Nanobody substitutions at the surface of VapC

The target is VapC, a tRNA(fMet)-specific endonuclease from Sphingomonadaceae. Its modelled binding site is mostly helical, with both hydrophobic and charged side chains. All structures and binding effects here are computed, and none is measured.

Target sequence: MADPVYLLDSNICIYVLEGGGSSLRDQIERCTPGEIVISSISYAEVMRGIPALEADKIEKAERFFDFFGVQEFSRAAALCYRDIPFKRGSFDRLIAAHALSLGLVVVTNNEDDFADVPGLKVENWTN

Starting nanobody: QVQLQESGGGLVQAGGSLRLSCAASGNISSFDPYGWYRQAPGKERELVAGIFDELISAYADSVKGRFTISRDNAKNTVYLQMNSLKPEDTAVYYCAVLVRLGSYGGSPTRYWGQGTQVTVSS

Backbone model:
Amino acid sequence: MADPVYLLDSNICIYVLEGGGSSLRDQIERCTPGEIVISSISYAEVMRGIPALEADKIEKAERFFDFFGVQEFSRAAALCYRDIPFKRGSFDRLIAAHALSLGLVVVTNNEDDFADVPGLKVENWTN
Amino acid sequence: QVQLQESGGGLVQAGGSLRLSCAASGNISSFDPYGWYRQAPGKERELVAGIFDELISAYADSVKGRFTISRDNAKNTVYLQMNSLKPEDTAVYYCAVLVRLGSYGGSPTRYWGQGTQVTVSS
């Protein structure tokens, strides 16, 4: 397994689960196994968004997360959050902190959500 | 319990092709994700290719462009098409699947097949 390089945001996870975007899937398939990981924050957002009665969707999402691997949100990630500009009601602040703490590139469908975060590398694989 | 049965290994000349199959069985609702691993003598087992659903495939750098993973959900079977084979592809190839048998949020268990030998002669 390669070392992690990319951290997927919640919307990217949802797009893959819904069968979206040939550009997104092509970019994912160019990566070496282990290079793409997912924050436990993205896991929390995705799982919260699936209705409890949709057992098949919950199981598919769990297997998706098993395929890539979920990175635990550490104390170091929490400390990085201290330096990120505040934005009420946004989990993207925690995802950005997680990526900074691990030196990873955030993969998103909307770069503007992260444009104000100093030092963060961001890529959009849905273009 | 989950069982995986590989087939399709053998001896082939460099530049040749082989297709591996792995049939999964067991008392669970579905099998996903699958992976193909290989282990050459004296080396650690390494992931060669993985597949999630019909959506995402991933390949080790050493096999990209030569190997293709695919699946048939009706048969609970995963395949590895191996083209342009090289002597360094010689290994025992193992099929694997991650399965969650317990409570929601627990750790999955990886189940392995018995392996199939692939030998590539120069």
């Amino acid at each position: 397994m390669a070392d992690p390089v990319y951290l997927l945001d919640s919307n990217i996870c949802i797009y893959v689960l819904e069968g979206g975007g040939s550009s997104l899937r092509d970019q994912i398939e160019r990566c070496t196994p282990g290079e793409i990981v997912i924050s436990s924050i993205s896991y929390a957002e995705v799982m919260r968004g699936i209705p409890a009665l949709e057992a098949d969707k919950i199981e598919k999402a769990e297997r998706f997360f098993d395929f890539f691997g979920v990175q635990e949100f550490s104390r170091a990630a929490a400390l990085c959050y201290r330096d990120i500009p505040f934005k009420r009601g946004s989990f993207d602040r925690l995802i950005a902190a997680h990526a900074l703490s691990l030196g990873l590139v955030v993969v998103t469908n909307n770069e503007d959500d992260f444009a104000d975060v100093p030092g963060l590398k961001v890529e959009n694989w849905t273009n | 319990q989950v069982q995986l049965q590989e087939s399709g290994g053998g001896l082939v000349q460099a530049g040749g092709s082989l297709r591996l199959s792995c049939a999964a069985s067991g008392n669970i609702s579905s099998f996903d994700p699958y992976g193909w691993y290989r282990q050459a003598p004296g080396k650690e087992r390494e992931l060669v290719a993985g597949i999630f659903d019909e959506l995402i495939s991933a390949y080790a750098d050493s096999v990209k462009g030569r190997f293709t993973i695919s699946r048939d959900n009706a048969k609970n079977t995963v395949y590895l098409q191996m083209n342009s084979l090289k002597p360094e592809d010689t290994a025992v190839y193992y099929c694997a699947v991650l399965v969650r048998l317990g409570s929601y949020g627990g750790s999955p268990t990886r189940y392995w097949g018995q392996g199939t030998q692939v030998t590539v002669s120069s």

Numbering runs sequentially along each chain, without an antibody scheme. Substitutions always belong to the binder, and each design is compared with its parent sequence, the best so far.

What does p.Leu55Ile/p.Ser57Ala/p.Tyr104Ser/p.Ser107Glu do, given that Leu55 grazes the target, Ser57 makes a backbone hydrogen bond with target Glu29, and the other two lack steady contacts? Predicted binding is about the same, so the parent sequence stays. Ser104 meets target Glu62 while the Glu29 bond disappears; these changes may be minor or may cancel.

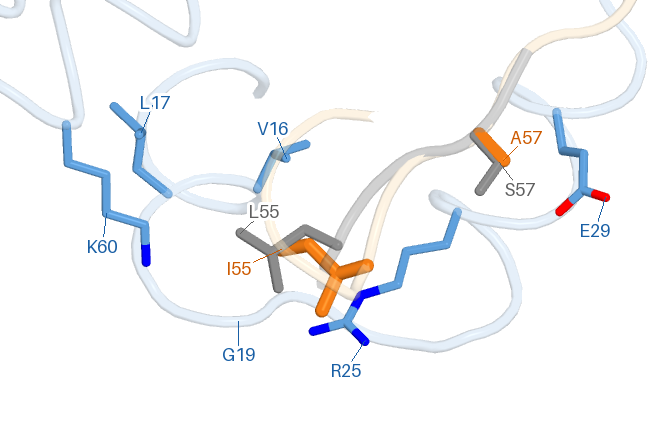
Substitutions p.Leu55Ile/p.Ser57Ala near target Val16, Arg25 and Glu29, with old side chains gray, new ones orange and target residues blue. Here and below, any dashes link polar atoms that lie close in one sampled model; only those that persist from model to model count as bonds in the text.

What about p.Ser57Ala alone, at the CDR2 residue bonded to target Glu29? The prediction hardly moves, and serine stays. Ala57 only brushes Glu29, suggesting that the bond contributes little.

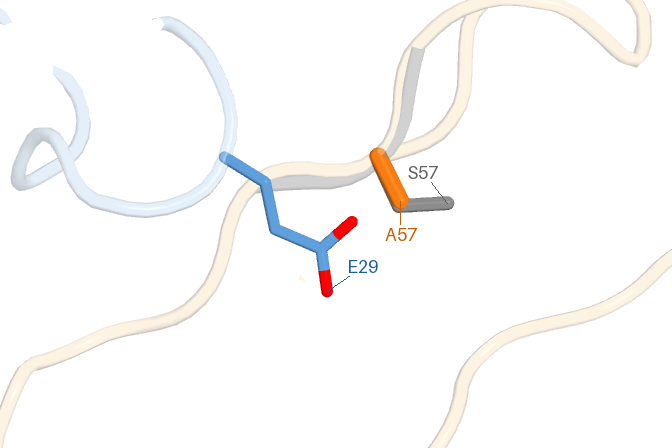
Substitution p.Ser57Ala beside target Glu29.

How does p.Ser30Tyr/p.Gly50Trp/p.Tyr104Phe/p.Pro108Lys fare, when Gly50 skims target Phe67, Pro108 rests on target Asp66, and the others have no stable partner? It is predicted to bind far worse. No reliable complex emerges; tryptophan may be too bulky at position 50, but its effect is not isolated.

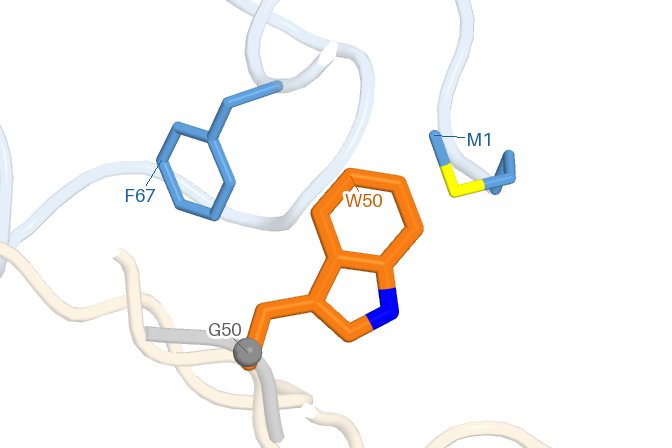
Substitution p.Gly50Trp with target Met1 and Phe67.

Binder Asp53 forms a salt bridge with target Lys60, Leu55 and Ala58 touch lightly, and Tyr104 has no lasting contact. What follows from p.Asp53Thr/p.Leu55Ser/p.Ala58Asp/p.Tyr104Gly? Far worse binding is predicted, and the nanobody cannot be placed with confidence. Removing the bridge or putting a charge near target Pro33 and Phe67 could be responsible.

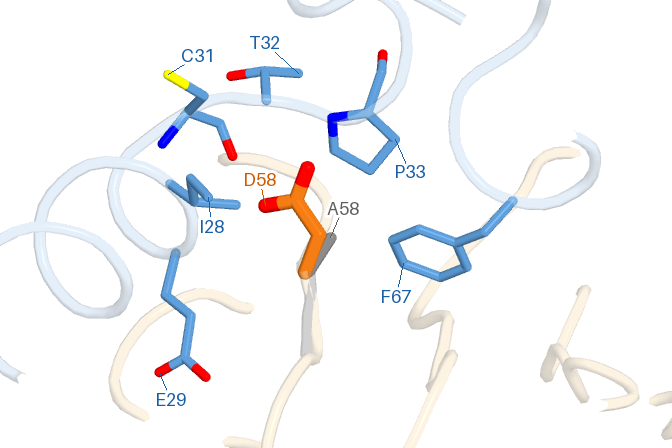
Substitution p.Ala58Asp, laid onto the earlier pose, near target Pro33 and Phe67.

What happens with p.Ala58Gln, where alanine just reaches target Pro33 and Phe67? This design is predicted to bind better and becomes the parent sequence. Gln58 lies against both and hydrogen bonds to the backbone of target Ile28 and Cys31, although binder Lys64 loses its Cys31 bond. Glutamine probably helps by combining reach with a polar tip that satisfies exposed backbone groups.

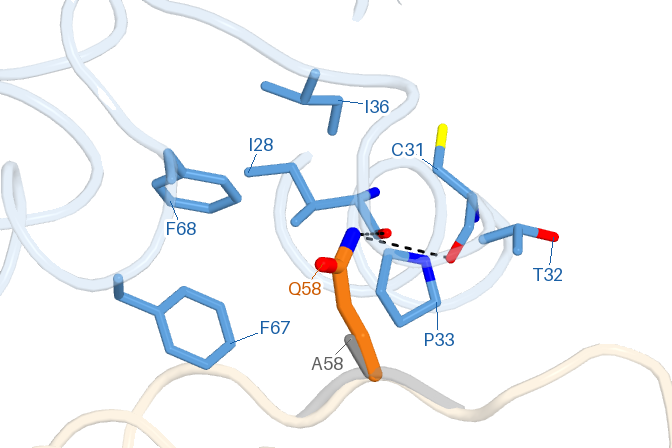
Substitution p.Ala58Gln among target Ile28, Cys31, Pro33 and Phe67.

How does p.Ser103Gly affect a CDR3 position without steady target contact? Predicted binding is essentially unchanged, and serine is retained. Glycine finds no partner either, which likely explains the result.

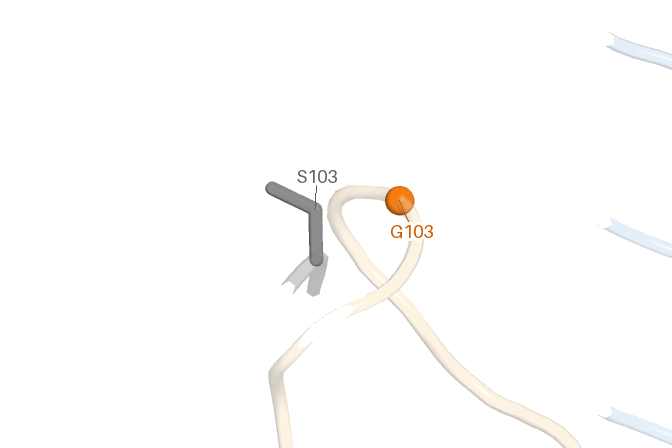
Substitution p.Ser103Gly, with the old binder laid onto the new pose and no target residue nearby.

Binder Leu55 touches target Gly19, Ile56 sits against target Val16, Arg25, Ile28 and Phe67, Gln58 holds the target backbone, and Pro108 meets target Asp66. What comes of p.Leu55Gln/p.Ile56Met/p.Gln58Phe/p.Pro108Arg? It is predicted to bind worse. Arg108 gains a salt bridge to Asp66, but Met56 leaves Arg25 and Ile28, Phe58 lacks the backbone bonds, and binder Asp53 loses its bridge. The losses seem to outweigh the gains.

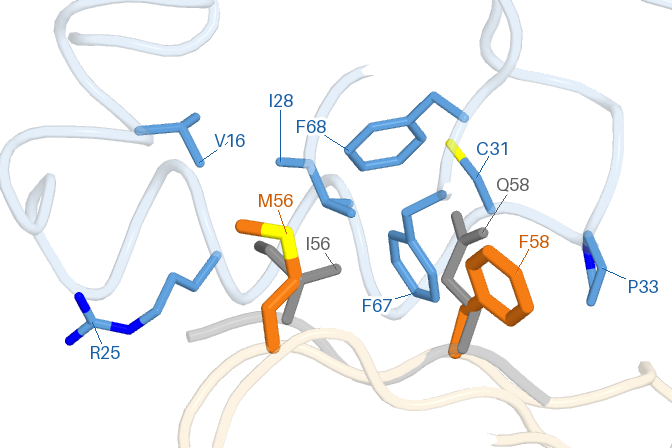
Substitutions p.Ile56Met/p.Gln58Phe near target Val16, Ile28, Pro33 and Phe67.

What is the effect of p.Asp32Glu/p.Gly50Asp/p.Asp53Ser/p.Tyr59Gly, where Asp32 contacts target Arg63, Asp53 pairs with target Lys60, and the others touch only faintly? The design is predicted to bind far worse, with no trustworthy pose. Losing the Lys60 pairing and placing an acid beside target Phe67 are both plausible causes.

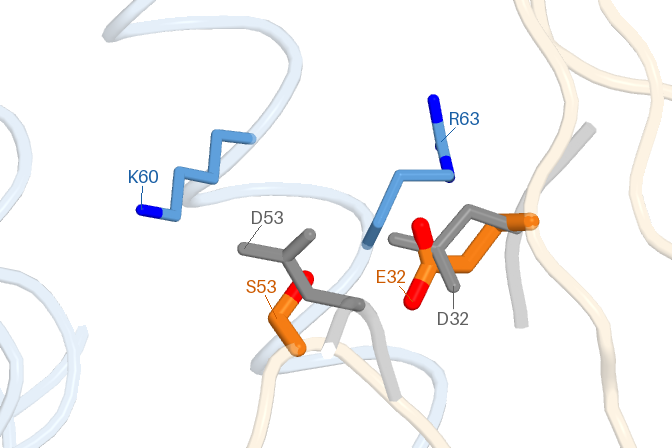
Substitutions p.Asp32Glu/p.Asp53Ser, laid onto the earlier pose, with target Lys60 and Arg63.

Binder Ser107 has no regular target partner, so how does p.Ser107Glu compare? It is level with the parent sequence in predicted binding and is not kept. The glutamate also stays unengaged, so its charge probably matters little.

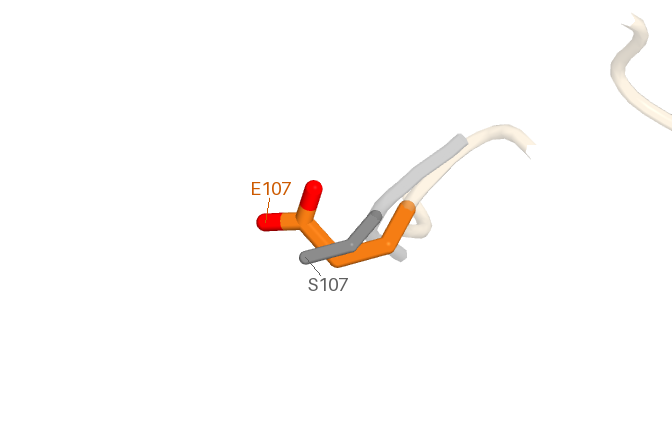
Substitution p.Ser107Glu, with no target residue close enough to draw.

What does p.Gln58Phe do alone, replacing the side chain bonded to the backbone of target Ile28 and Cys31? Binding is predicted to be worse. Phe58 still lies against target Pro33 and Phe67, but its ring cannot make those hydrogen bonds, which points to the amide as the useful feature.

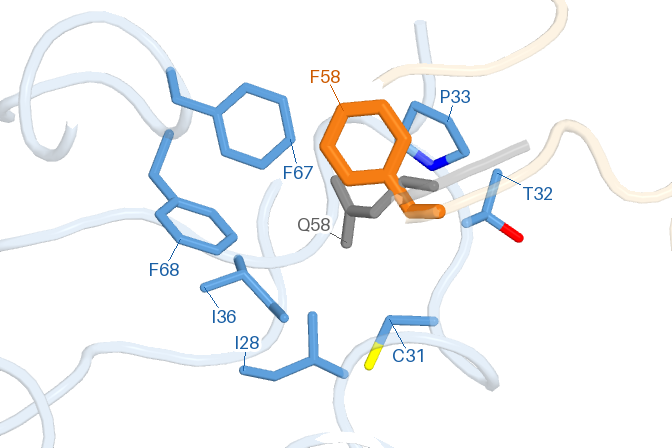
Substitution p.Gln58Phe among target Ile28, Cys31, Pro33 and Phe67.

Binder Phe52 nestles among target Leu17, Lys60, Arg63, Phe64 and Phe67. How does p.Phe52Asp fare? It is predicted to bind far worse. Asp52 keeps only Phe67, binder Asp53 loses its bridge, and binder Ile56 parts from target Val16 and Ile28. A short, charged side chain apparently cannot fill this largely nonpolar space.

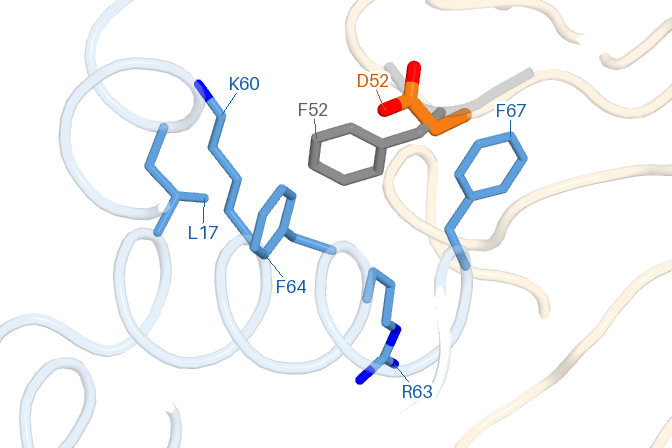
Substitution p.Phe52Asp with target Leu17, Lys60, Arg63, Phe64 and Phe67.

What results from p.Leu55Val, where leucine rests on target Gly19? Predicted binding stays much the same, and the parent sequence stands. Val55 leans on target Arg25 instead, suggesting that this position needs no exact fit.

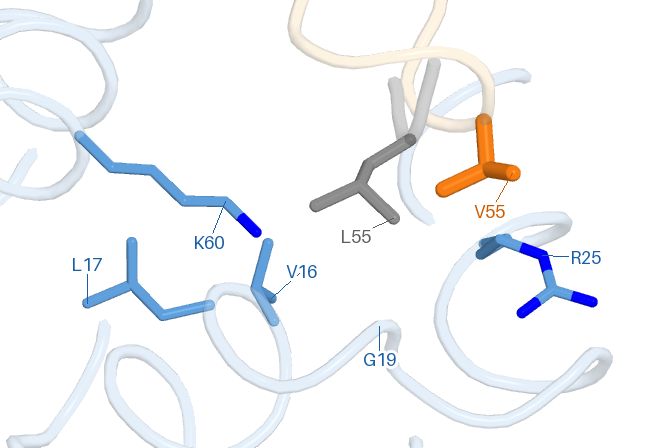
Substitution p.Leu55Val near target Gly19 and Arg25.

How does p.Ile51Phe/p.Gln58Gly/p.Tyr59Met/p.Pro108Asn perform, given that Ile51 and Tyr59 graze the target, Gln58 bonds to its backbone, and Pro108 contacts its Asp66? The prediction is for far worse binding. Asn108 hydrogen bonds to Asp66, but Gly58 loses the backbone bonds and binder Ile56 slips from target Val16 and Ile28. A loosened CDR2 is a likely cause.

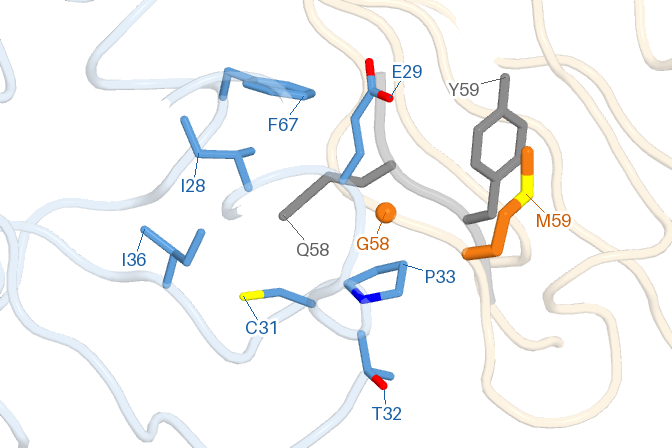
Substitutions p.Gln58Gly/p.Tyr59Met near target Ile28, Glu29, Cys31 and Pro33.

Binder Ile56, Ser57 and Gln58 engage the target around its Ile28 and Glu29, while Arg100 bridges to target Asp66 near the like-charged target Arg63. What does p.Ile56Tyr/p.Ser57Met/p.Gln58Phe/p.Arg100Thr bring? This design is predicted to bind far worse. Tyr56 adds hydrogen bonds to the backbone of target Val16, Gly19 and Gly20, but these seemingly cannot repay the polar contacts lost at the other three positions.

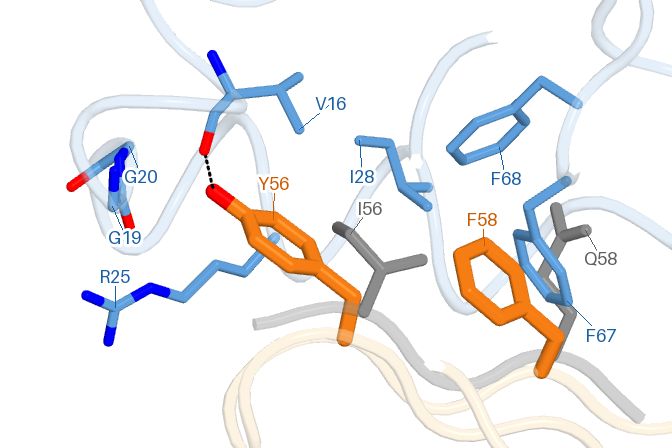
Substitutions p.Ile56Tyr/p.Gln58Phe with target Val16, Gly19, Gly20, Ile28 and Phe67.

What about p.Asp32Arg/p.Ile51Val/p.Phe52Leu/p.Arg100Lys, where Asp32 meets target Arg63, Ile51 skims target Phe67, Phe52 fills the space beside it, and Arg100 pairs with target Asp66? Binding is predicted to be far worse. Arg32 and Lys100 both bridge to Asp66, yet Leu52 misses target Leu17 and Lys60, and binder Asp53 switches from Lys60 to Arg63. Extra charge pairs may be poor compensation for aromatic packing.

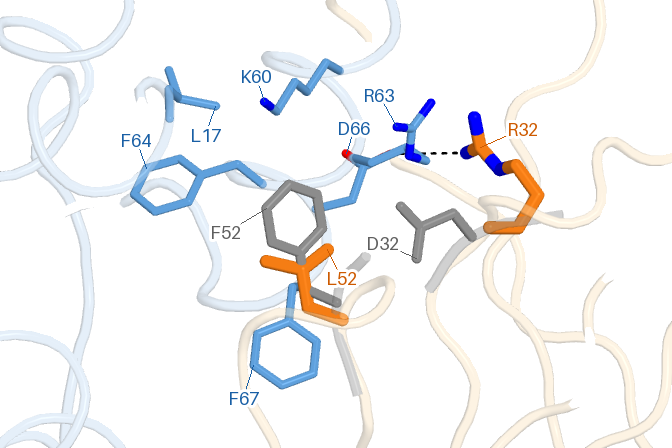
Substitutions p.Asp32Arg/p.Phe52Leu near target Lys60, Arg63, Asp66 and Phe67.

Binder Leu55 touches target Gly19 and Ser57 bonds to target Glu29, while Tyr34 and Arg110 lack steady contacts. What follows from p.Tyr34Val/p.Leu55Ser/p.Ser57Ala/p.Arg110Leu? It is predicted to bind better, and all four substitutions enter the parent sequence. The new residues touch lightly at most, so their contacts do not explain the gain. Elsewhere, binder Asp32 gains a salt bridge to target Arg63 and Gln58 settles against target Ile28, suggesting an indirect effect that cannot be assigned to one substitution.

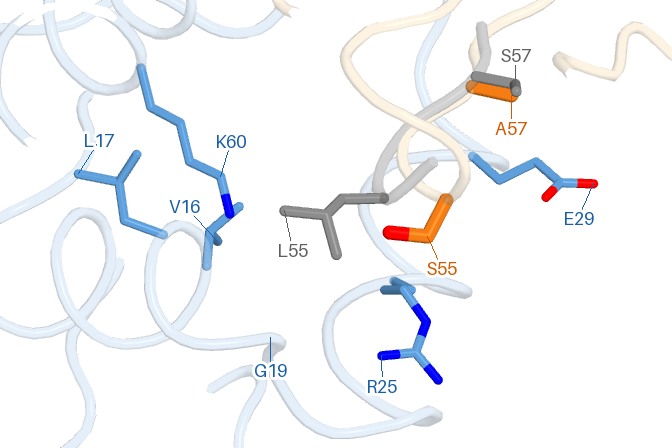
Substitutions p.Leu55Ser/p.Ser57Ala near target Gly19, Arg25 and Glu29.

Binder Ser29 now hydrogen bonds to target Glu59, Arg100 holds target Asp66 and Arg63, and Ile51 and Tyr104 make glancing contacts. How does p.Ser29Val/p.Ile51Tyr/p.Arg100Pro/p.Tyr104Leu compare? Far worse binding is predicted. Val29 loses the hydrogen bond, and Pro100 rests on Arg63 with no bridge to Asp66. These losses probably contribute, and proline may also distort CDR3.

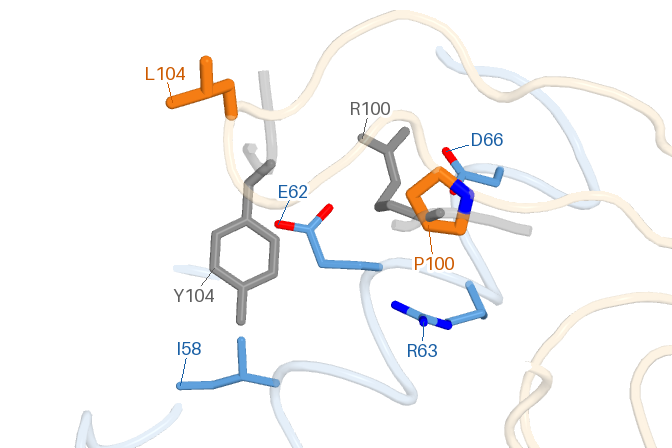
Substitutions p.Arg100Pro/p.Tyr104Leu with target Glu62, Arg63 and Asp66.

What does p.Arg100Tyr do, given arginine's salt bridge to target Asp66 and backbone hydrogen bond with target Arg63? The design is predicted to bind worse. Tyr100 lies against Asp66 but makes neither interaction, and binder Pro108 loses its Asp66 contact. Packing appears to be no replacement for positive charge here.

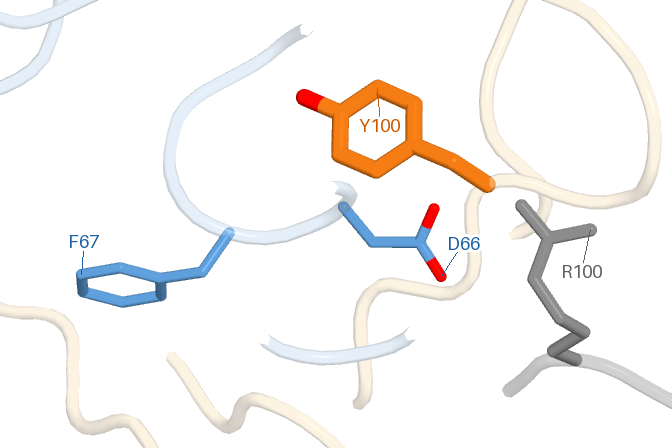
Substitution p.Arg100Tyr beside target Asp66 and Phe67, with the old binder laid onto the new pose.

The best design overall carries p.Tyr34Val/p.Leu55Ser/p.Ser57Ala/p.Ala58Gln/p.Arg110Leu. It is predicted to bind far better than the starting nanobody, and its interface is modelled with confidence.

Final sequence: QVQLQESGGGLVQAGGSLRLSCAASGNISSFDPVGWYRQAPGKERELVAGIFDESIAQYADSVKGRFTISRDNAKNTVYLQMNSLKPEDTAVYYCAVLVRLGSYGGSPTLYWGQGTQVTVSS

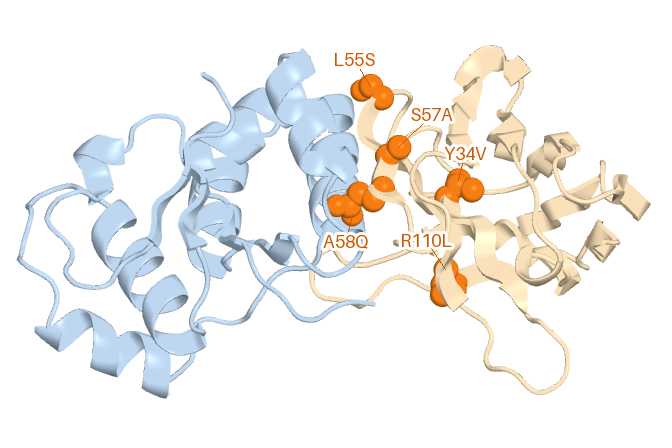
The final complex, with the target pale blue, the binder pale orange and side chains that differ from the start as orange spheres.

Against this target, the predictions favor a binder anchored by CDR2: an aromatic Phe52 against target Phe64 and Phe67, a hydrophobic Ile56 against target Val16 and Ile28, and the Gln58 amide reaching the backbone of target Ile28 and Cys31. Around these they favor complementary charges, with binder Asp32, Asp53 and Arg100 facing target Arg63, Lys60 and Asp66, respectively. Single substitutions support the choices at 52, 58 and 100; the others rest on contacts and combined changes.

Binder positions 55, 57, 103 and 107 tolerate the single substitutions tried. The predictions disfavor an acid at 52, phenylalanine at 58 and loss of the positive charge at 100. Less certainly, they also argue against bulk or charge at Gly50, and against trading established CDR2 contacts for new salt bridges elsewhere.